# Designing a nanobody against a short-chain dehydrogenase/reductase

The target was a short-chain dehydrogenase/reductase (SDR) from Alphaproteobacteria.

Target sequence: MPREQKRVLITGAGSGIGRALAIEAANLGMSVAICGRRKSALEATGDLIDARRRPLVISADITIAADRRRIADHIRDKWGALDVLVNNAGVIAGGPLEHVHDDALDRIFQTNVIGPIALTRDLMPLLAVARPSRIVNIGSVFGDIPYPGFSVYSASKFAMRGFSIALRRECERNGISVTYAAPRATKTDAADAFADLIVRSRMQLESPDRVAERIWRAVINGDDSVYPSGPERIYILIQRTFPRLIDWALRRQALSSAG

Starting nanobody, numbered sequentially along the chain: QVQLVESGGGMVQPGGSLRLSCAASGFTFSFYIMSWVRRAPGKGPEWVSDIAGVFGTTWYADSVKGRFTISRDNAKNTLYLQMNSLKPEDTALYYCARIRYTPSGKRVHWGQGTQVTVSS

Modelled complex:
């Protein structure tokens, strides 16, 4: 079987982690396709990549069925197969639940859950041609540890973690693997959605470059999951086994911050 | 710290062969594209060849296709360039390079180079 280049599609590649993932994929010698809603942002990502490996740019909204078909058609016409799908497109939202309007609620779930699942379904034939192939779902530590002010966002990332685990089991013997990545907040996330959390908790932000390197290392190594190297791993274990300790710790953090 | 050390250069007649080596350290060699770049007397750098780490895919400049073969041994962290059918135009200082792009820009690490001289 020919294995000259791995062909990868990355959603949400116009900024942040998605952009860093596209650049690093090219550094690794992959053939890269990037998609997102803003063509100019995708072209800016392409400008940061070696011209000899410039990515295919597909301006598309993954929440729109016609756009998902167009993505699949473009990949089929150009490559005939897909080795890696990176579901990174998403929206980050915080704030009290009573302030989440219906249109925002719908947009969060369409972008973070329904769109990626539907795109994965539509691309399965192309992933099957390329076996062994891999799906990489970019979640969040909030898909493991729900946090006050991020209830809807946390719900969407829990959904993607559940999808990832179930799909991995479904595809395990069919040559399609699934990696779930749970990054912490990055510097590009911080200005709006996480500002209050950062102040109250003194959260350490991570550069998109390091997140991308960690994810690609995990993908190359064939890992099922990628978590930050900090104390989050311990907190995730506690949340899964003794969630009331997380409840207690969050109450103490709120009292200490006296807000 | 990234370190790249080239070796294997020398003098050779036109039509001859040489094999260059590059010992690499300070990074995960097996993951990344490695490059050969050359600088002829009085000229700027000219890209010669790339090889992907994980996938083994190779790329060559038109001027060297069919004559040069890039390879790597990931267990020994060593990059190679087999140069056959050498021409006087191939005379240059040959560098092993790691070229990596980031959102903030391009980073290049070079070795000190090894001289290849093709002459009668």
């Amino acid at each position: 079987m020919p294995r000259e280049q791995k062909r990868v599609l990355i959603t949400g590649a116009g900024s942040g982690i998605g952009r860093a993932l596209a650049i690093e994929a090219a550094n690794l010698g992959m053939s890269v396709a990037i998609c997102g809603r803003r063509k100019s942002a995708l072209e800016a990502t392409g400008d940061l990549i070696d011209a000899r490996r410039r990515p295919l740019v597909i301006s598309a909204d993954i929440t729109i069925a016609a756009d998902r078909r167009r993505i699949a058609d473009h990949i089929r016409d150009k490559w005939g197969a897909l080795d890696v799908l990176v579901n990174n497109a998403g929206v980050i939202a915080g704030g009290p639940l009573e302030h989440v309007h219906d249109d925002a609620l719908d947009r969060i779930f369409q972008t973070n859950v329904i769109g990626p699942i539907a795109l994965t379904r539509d691309l399965m034939p192309l992933l099957a041609v390329a076996r062994p192939s891999r799906i990489v779902n970019i979640g969040s530590v909030f898909g493991d540890i729900p946090y006050p002010g991020f209830s809807v966002y946390s719900a969407s990332k829990f959904a993607m973690r559940g999808f990832s685990i179930a799909l991995r089991r479904e595809c395990e013997r069919n040559g399609i693997s699934v990696t779930y990545a749970a990054p912490r907040a990055t510097k590009t996330d911080a200005a709006d959605a996480f500002a209050d959390l950062i102040v109250r908790s003194r959260m350490q932000l991570e550069s998109p470059d390091r997140v991308a390197e960690r994810i690609w290392r995990a993908v190359i190594n064939g890992d099922d999951s990628v978590y930050p190297s900090g104390p989050e791993r311990i907190y995730i274990l506690i949340q899964r086994t003794f969630p009331r300790l997380i409840d207690w710790a969050l109450r103490r953090q709120a009292l200490s911050s006296a807000g | 710290q990234v370190q790249l050390v080239e070796s294997g250069g020398g003098m050779v007649q036109p039509g001859g062969s040489l094999r260059l080596s590059c010992a690499a350290s300070g990074f995960t060699f097996s993951f990344y594209i490695m490059s050969w770049v050359r600088r002829a007397p009085g000229k700027g750098p000219e890209w010669v060849s790339d090889i992907a780490g994980v996938f083994g895919t190779t790329w060559y400049a038109d001027s060297v296709k069919g004559r040069f073969t890039i390879s790597r041994d990931n267990a020994k962290n060593t990059l190679y360039l087999q140069m056959n059918s050498l021409k006087p135009e191939d005379t240059a200082l040959y560098y092993c390079a790691r070229i990596r792009y980031t959102p903030s820009g391009k980073r290049v690490h070079w070795g000190q180079g090894t001289q290849v001289t093709v002459s009668s």

All structures and binding effects described here were computed, not measured.

## Round 1: D50W+V54M

In the binder's CDR2, D50 formed salt bridges with target R52 and R53 while lying near the target's own D50, and V54 touched target I220. The changes were predicted to weaken binding greatly and were dropped. No reliable pose emerged. Losing the salt bridges probably outweighed any relief of repulsion, although V54M may have contributed.

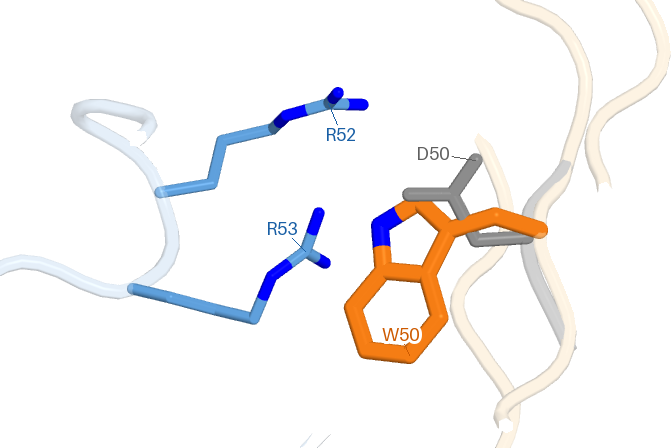
D50W laid onto the earlier pose near target R52 and R53, with the old side chain gray, the new one orange and target residues blue. Only one of the repeated predictions is pictured each time, with dashes for its possible hydrogen bonds; the text follows the consensus of the predictions, so the two can differ.

## Round 2: T57Q

Binder T57, in CDR2, rested against target Q5. The predicted effect was neutral, so the starting design remained the running best. Glutamine met the same residue, apparently gaining nothing from its longer reach.

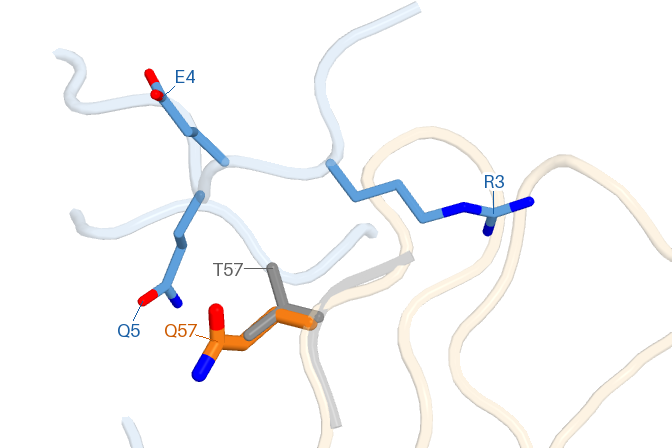
T57Q with target R3, E4 and Q5.

## Round 3: P103V

In the binder's CDR3, P103 lay against target A20, I23 and D209. Valine was predicted to strengthen binding and joined the running best. It touched target R19, A20 and D209, and its backbone hydrogen-bonded to D209. Proline lacks a backbone NH, so supplying that donor plausibly explained the gain.

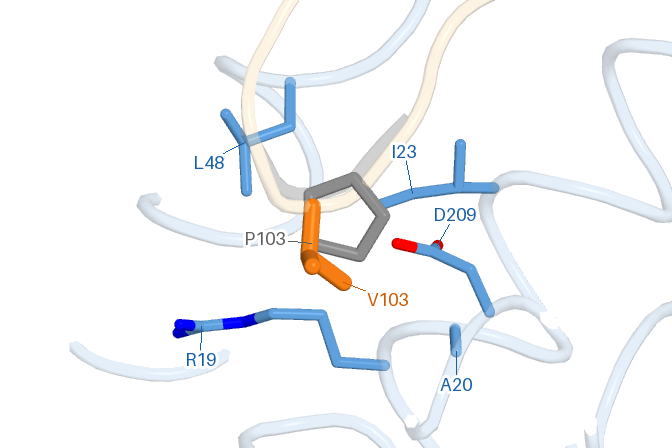
P103V with target R19, A20, I23, L48 and D209.

## Round 4: F31L+Y101F

Binder F31, in CDR1, touched target R217. Binder Y101, in CDR3, contacted target I49 and D50 and made a backbone hydrogen bond to N27. Predicted binding hardly moved, and neither change was kept. L31 met target I220 instead, F101 preserved the tyrosine's contacts, and binder Y32 reached target N27. The shifts in CDR1 may have been an even trade.

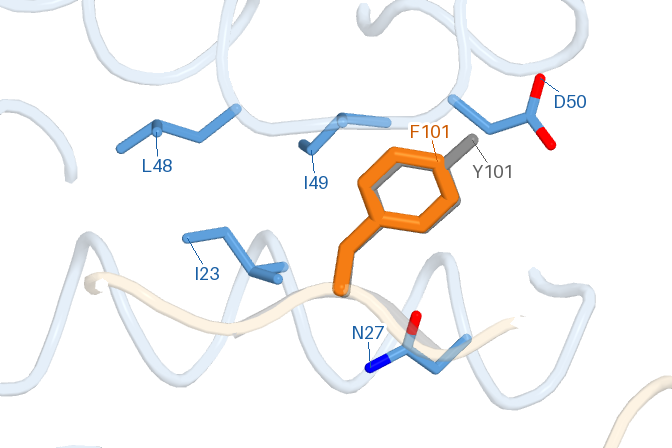
Y101F with target I23, N27, L48, I49 and D50.

## Round 5: G56M+Y101W

Binder G56, in CDR2, only grazed target P2, while Y101 engaged target N27, I49 and D50. With a neutral predicted effect, the pair was set aside. M56 merely brushed target R3, and W101 added target L48 to the existing contacts. The extra bulk seemed to fit without offering much.

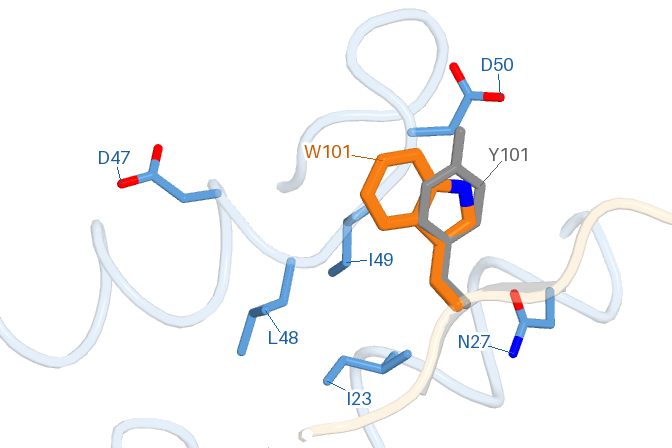
Y101W with target I23, N27, D47, L48, I49 and D50.

## Round 6: V103Y

Binder V103 touched target R19, A20 and D209. Tyrosine left predicted binding about the same, so valine stayed. Y103 contacted target G16, R19, A20, T188 and P208, hydrogen-bonded to the G16 backbone, and retained the backbone bond to D209. That bond, common to valine and tyrosine, probably mattered more than side-chain size.

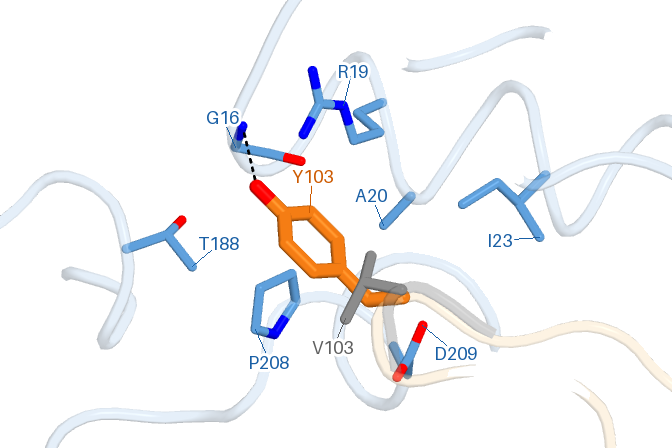
V103Y with target G16, R19, A20, I23, T188, P208 and D209.

## Round 7: Y101M+S104A

Binder Y101 lay against target I49 and D50, and S104, also in CDR3, skimmed target D209. The predicted effect was negative, and the running best stood. M101 kept the backbone bond to target N27 but exchanged I49 and D50 for L48, while A104 remained peripheral. Removing the aromatic ring was the likelier cause, though the changes were not separated.

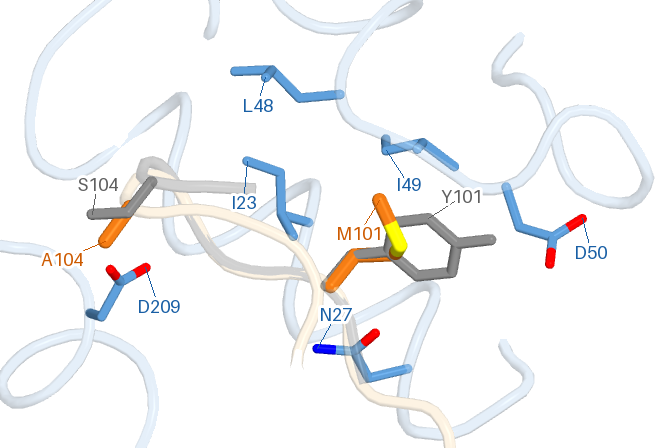
Y101M+S104A with target I23, N27, L48, I49, D50 and D209.

## Round 8: F55Y+Y101F

Binder F55, in CDR2, sat against target K6 and M30, and Y101 against target I49 and D50. The pair was predicted neither to strengthen nor to weaken binding appreciably and was not adopted. Both new rings kept the old partners, suggesting that the rings counted for more than a hydroxyl on either.

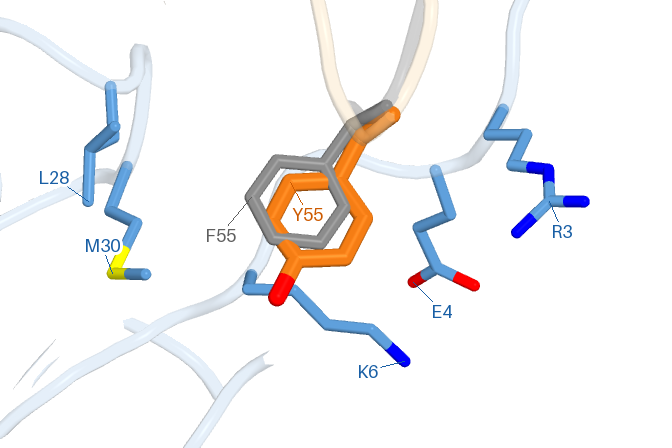
F55Y with target R3, E4, K6, L28 and M30.

## Round 9: Y101F

Binder Y101, which engaged target N27, I49 and D50, was now changed alone. The predicted effect was negligible, and tyrosine remained. Phenylalanine reproduced the packing and the backbone bond, so the hydroxyl appeared dispensable in this design.

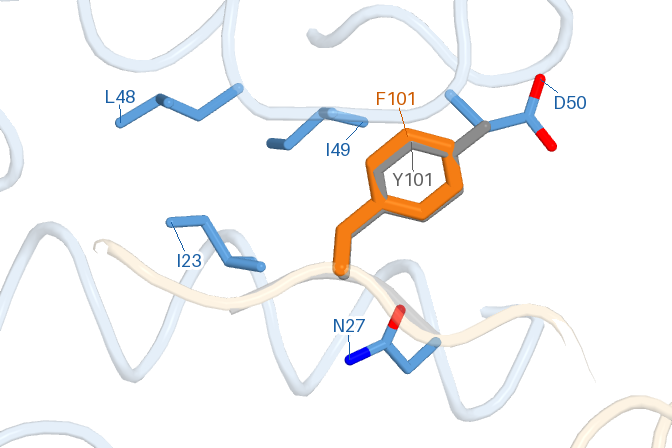
Y101F with target I23, N27, L48, I49 and D50.

## Round 10: I99V+R107P

Neither I99 nor R107, in the binder's CDR3, touched the target consistently. Together the changes were predicted to strengthen binding, and both were carried forward. The new residues made no lasting contact either, but binder F31 gained target L28, E213 and W216, while binder I33 lost target L28 and G29. Direct contacts did not explain the result. Proline may have stiffened the loop, but neither change was tested alone.

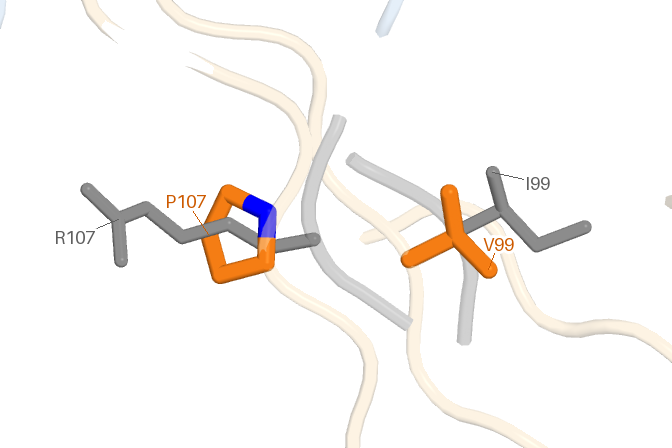
I99V+R107P, with no target residue close enough to draw.

## Round 11: R100Y

Binder R100, in CDR3, formed salt bridges with E24 and E213 on the target's helices. The predicted effect was strongly negative, so arginine was retained. The variant could not be placed on the target with confidence. A neutral ring presumably could not replace a positive charge shared between these glutamates.

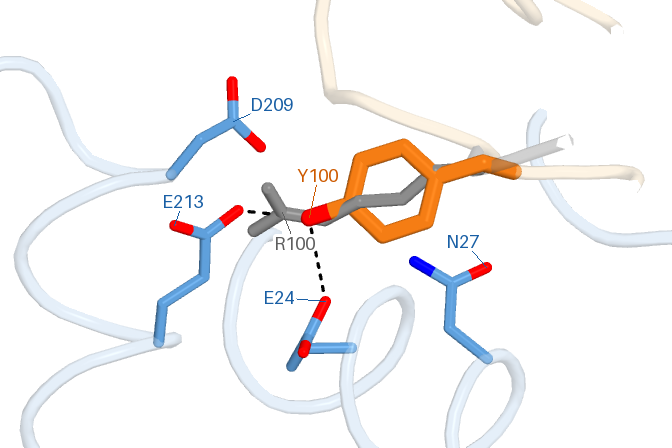
R100Y with target E24, N27, D209 and E213.

## Round 12: G53P+V54I

In CDR2, binder G53 shared a backbone-to-backbone hydrogen bond with target N27, and V54 touched target L28 and I220. Binding was predicted to weaken sharply, and both changes were discarded. P53 met target L28 but lost the hydrogen bond, whereas I54 kept valine's partners. Binder F31 also lost target L28, E213 and W216. Proline's missing NH and restricted backbone were the likely problem, though V54I could not be excluded.

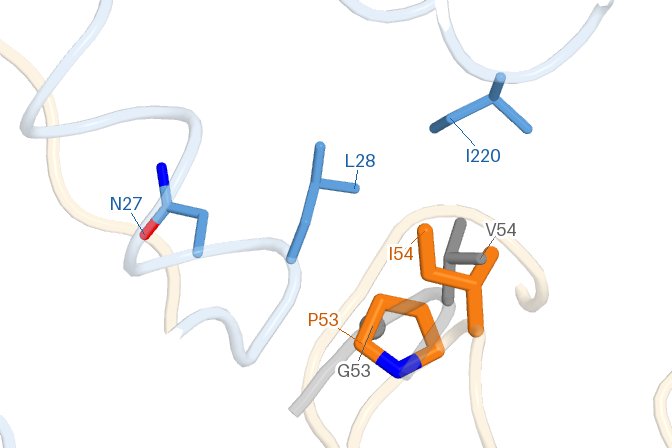
G53P+V54I with target N27, L28 and I220.

## Round 13: G53T+W59Q

Binder G53 bonded to the backbone of target N27, while W59, also in CDR2, leaned on target R52 and R53. The predicted effect was positive, making this the running best. T53 preserved the backbone bond and added a side-chain hydrogen bond to the N27 backbone. Q59 only brushed the arginines, but binder T57 now touched target G29 and hydrogen-bonded to target R53. Binder F31 lost target L28, W216 and R217. The richer hydrogen bonding may have outweighed the lost packing, with the credit belonging to the pair.

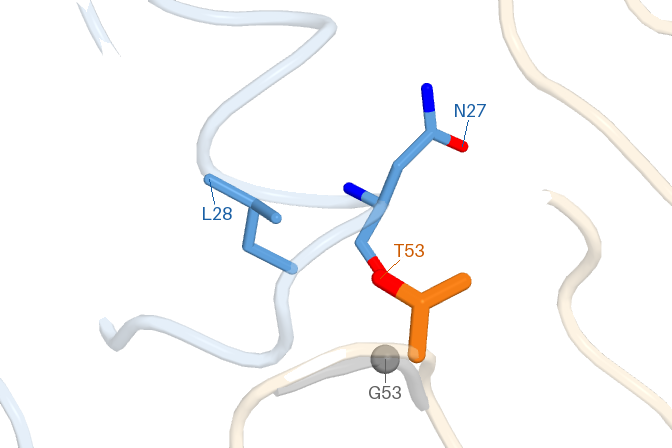
G53T with target N27 and L28.

## Round 14: A52R+Y101K

Binder A52, in CDR2, lightly touched target N27, L28, G29 and R53. Binder Y101 contacted target A26, N27, I49 and D50, hydrogen-bonding to N27 and D50. The changes were predicted to weaken binding severely and were rejected. No dependable pose was found. Arginine may have been crowded and repelled by target R53, and lysine lacked the aromatic ring, so either could have been responsible.

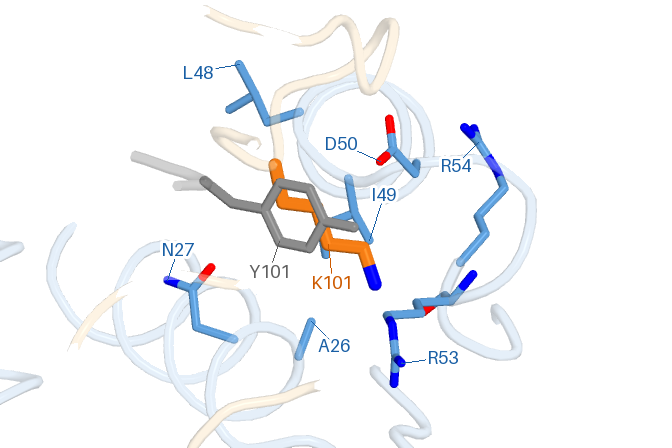
Y101K laid onto the earlier pose, with target A26, N27, L48, I49, D50, R53 and R54.

## The final design

The best design came from round 13 and carried G53T+W59Q+I99V+P103V+R107P. It was predicted to bind far better than the start, with a confidently modelled interface.

Final sequence: QVQLVESGGGMVQPGGSLRLSCAASGFTFSFYIMSWVRRAPGKGPEWVSDIATVFGTTQYADSVKGRFTISRDNAKNTLYLQMNSLKPEDTALYYCARVRYTVSGKPVHWGQGTQVTVSS

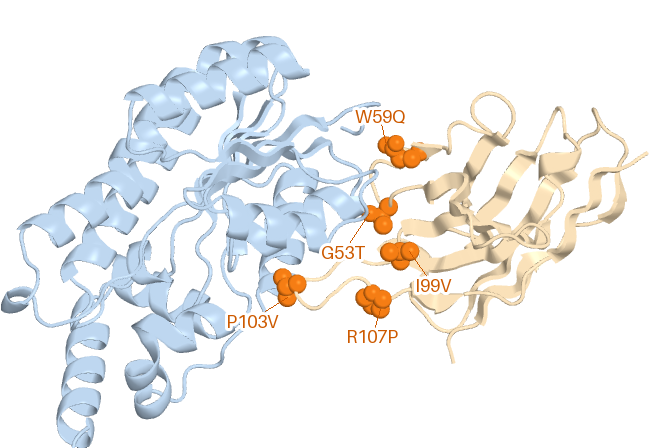
The final complex, with the target pale blue, the binder pale orange and side chains that differ from the start as orange spheres.

## What this target wanted from a binder

The predictions favored complementary charges: binder R100 between target E24 and E213, and binder D50 facing target R52 and R53. Binder K106 also paired with target D50 in the final model, though it was never varied.

They also favored backbone hydrogen bonds, from binder positions 53 and 101 to target N27 and from 103 to target D209. Threonine suited 53, alongside glutamine at 59, and valine or tyrosine served at 103. Aromatic rings fitted at binder 55, against target K6 and M30, and at 101, against target I49 and D50, with little preference among those tried. Away from the contact surface, binder V99 and P107 were favored together.

On the binder, the predictions argued against proline at 103 and against trading R100 for a neutral ring. On the less direct evidence of paired changes, they also disfavored proline at 53, losing the acid at 50, arginine at 52 and a nonaromatic side chain at 101.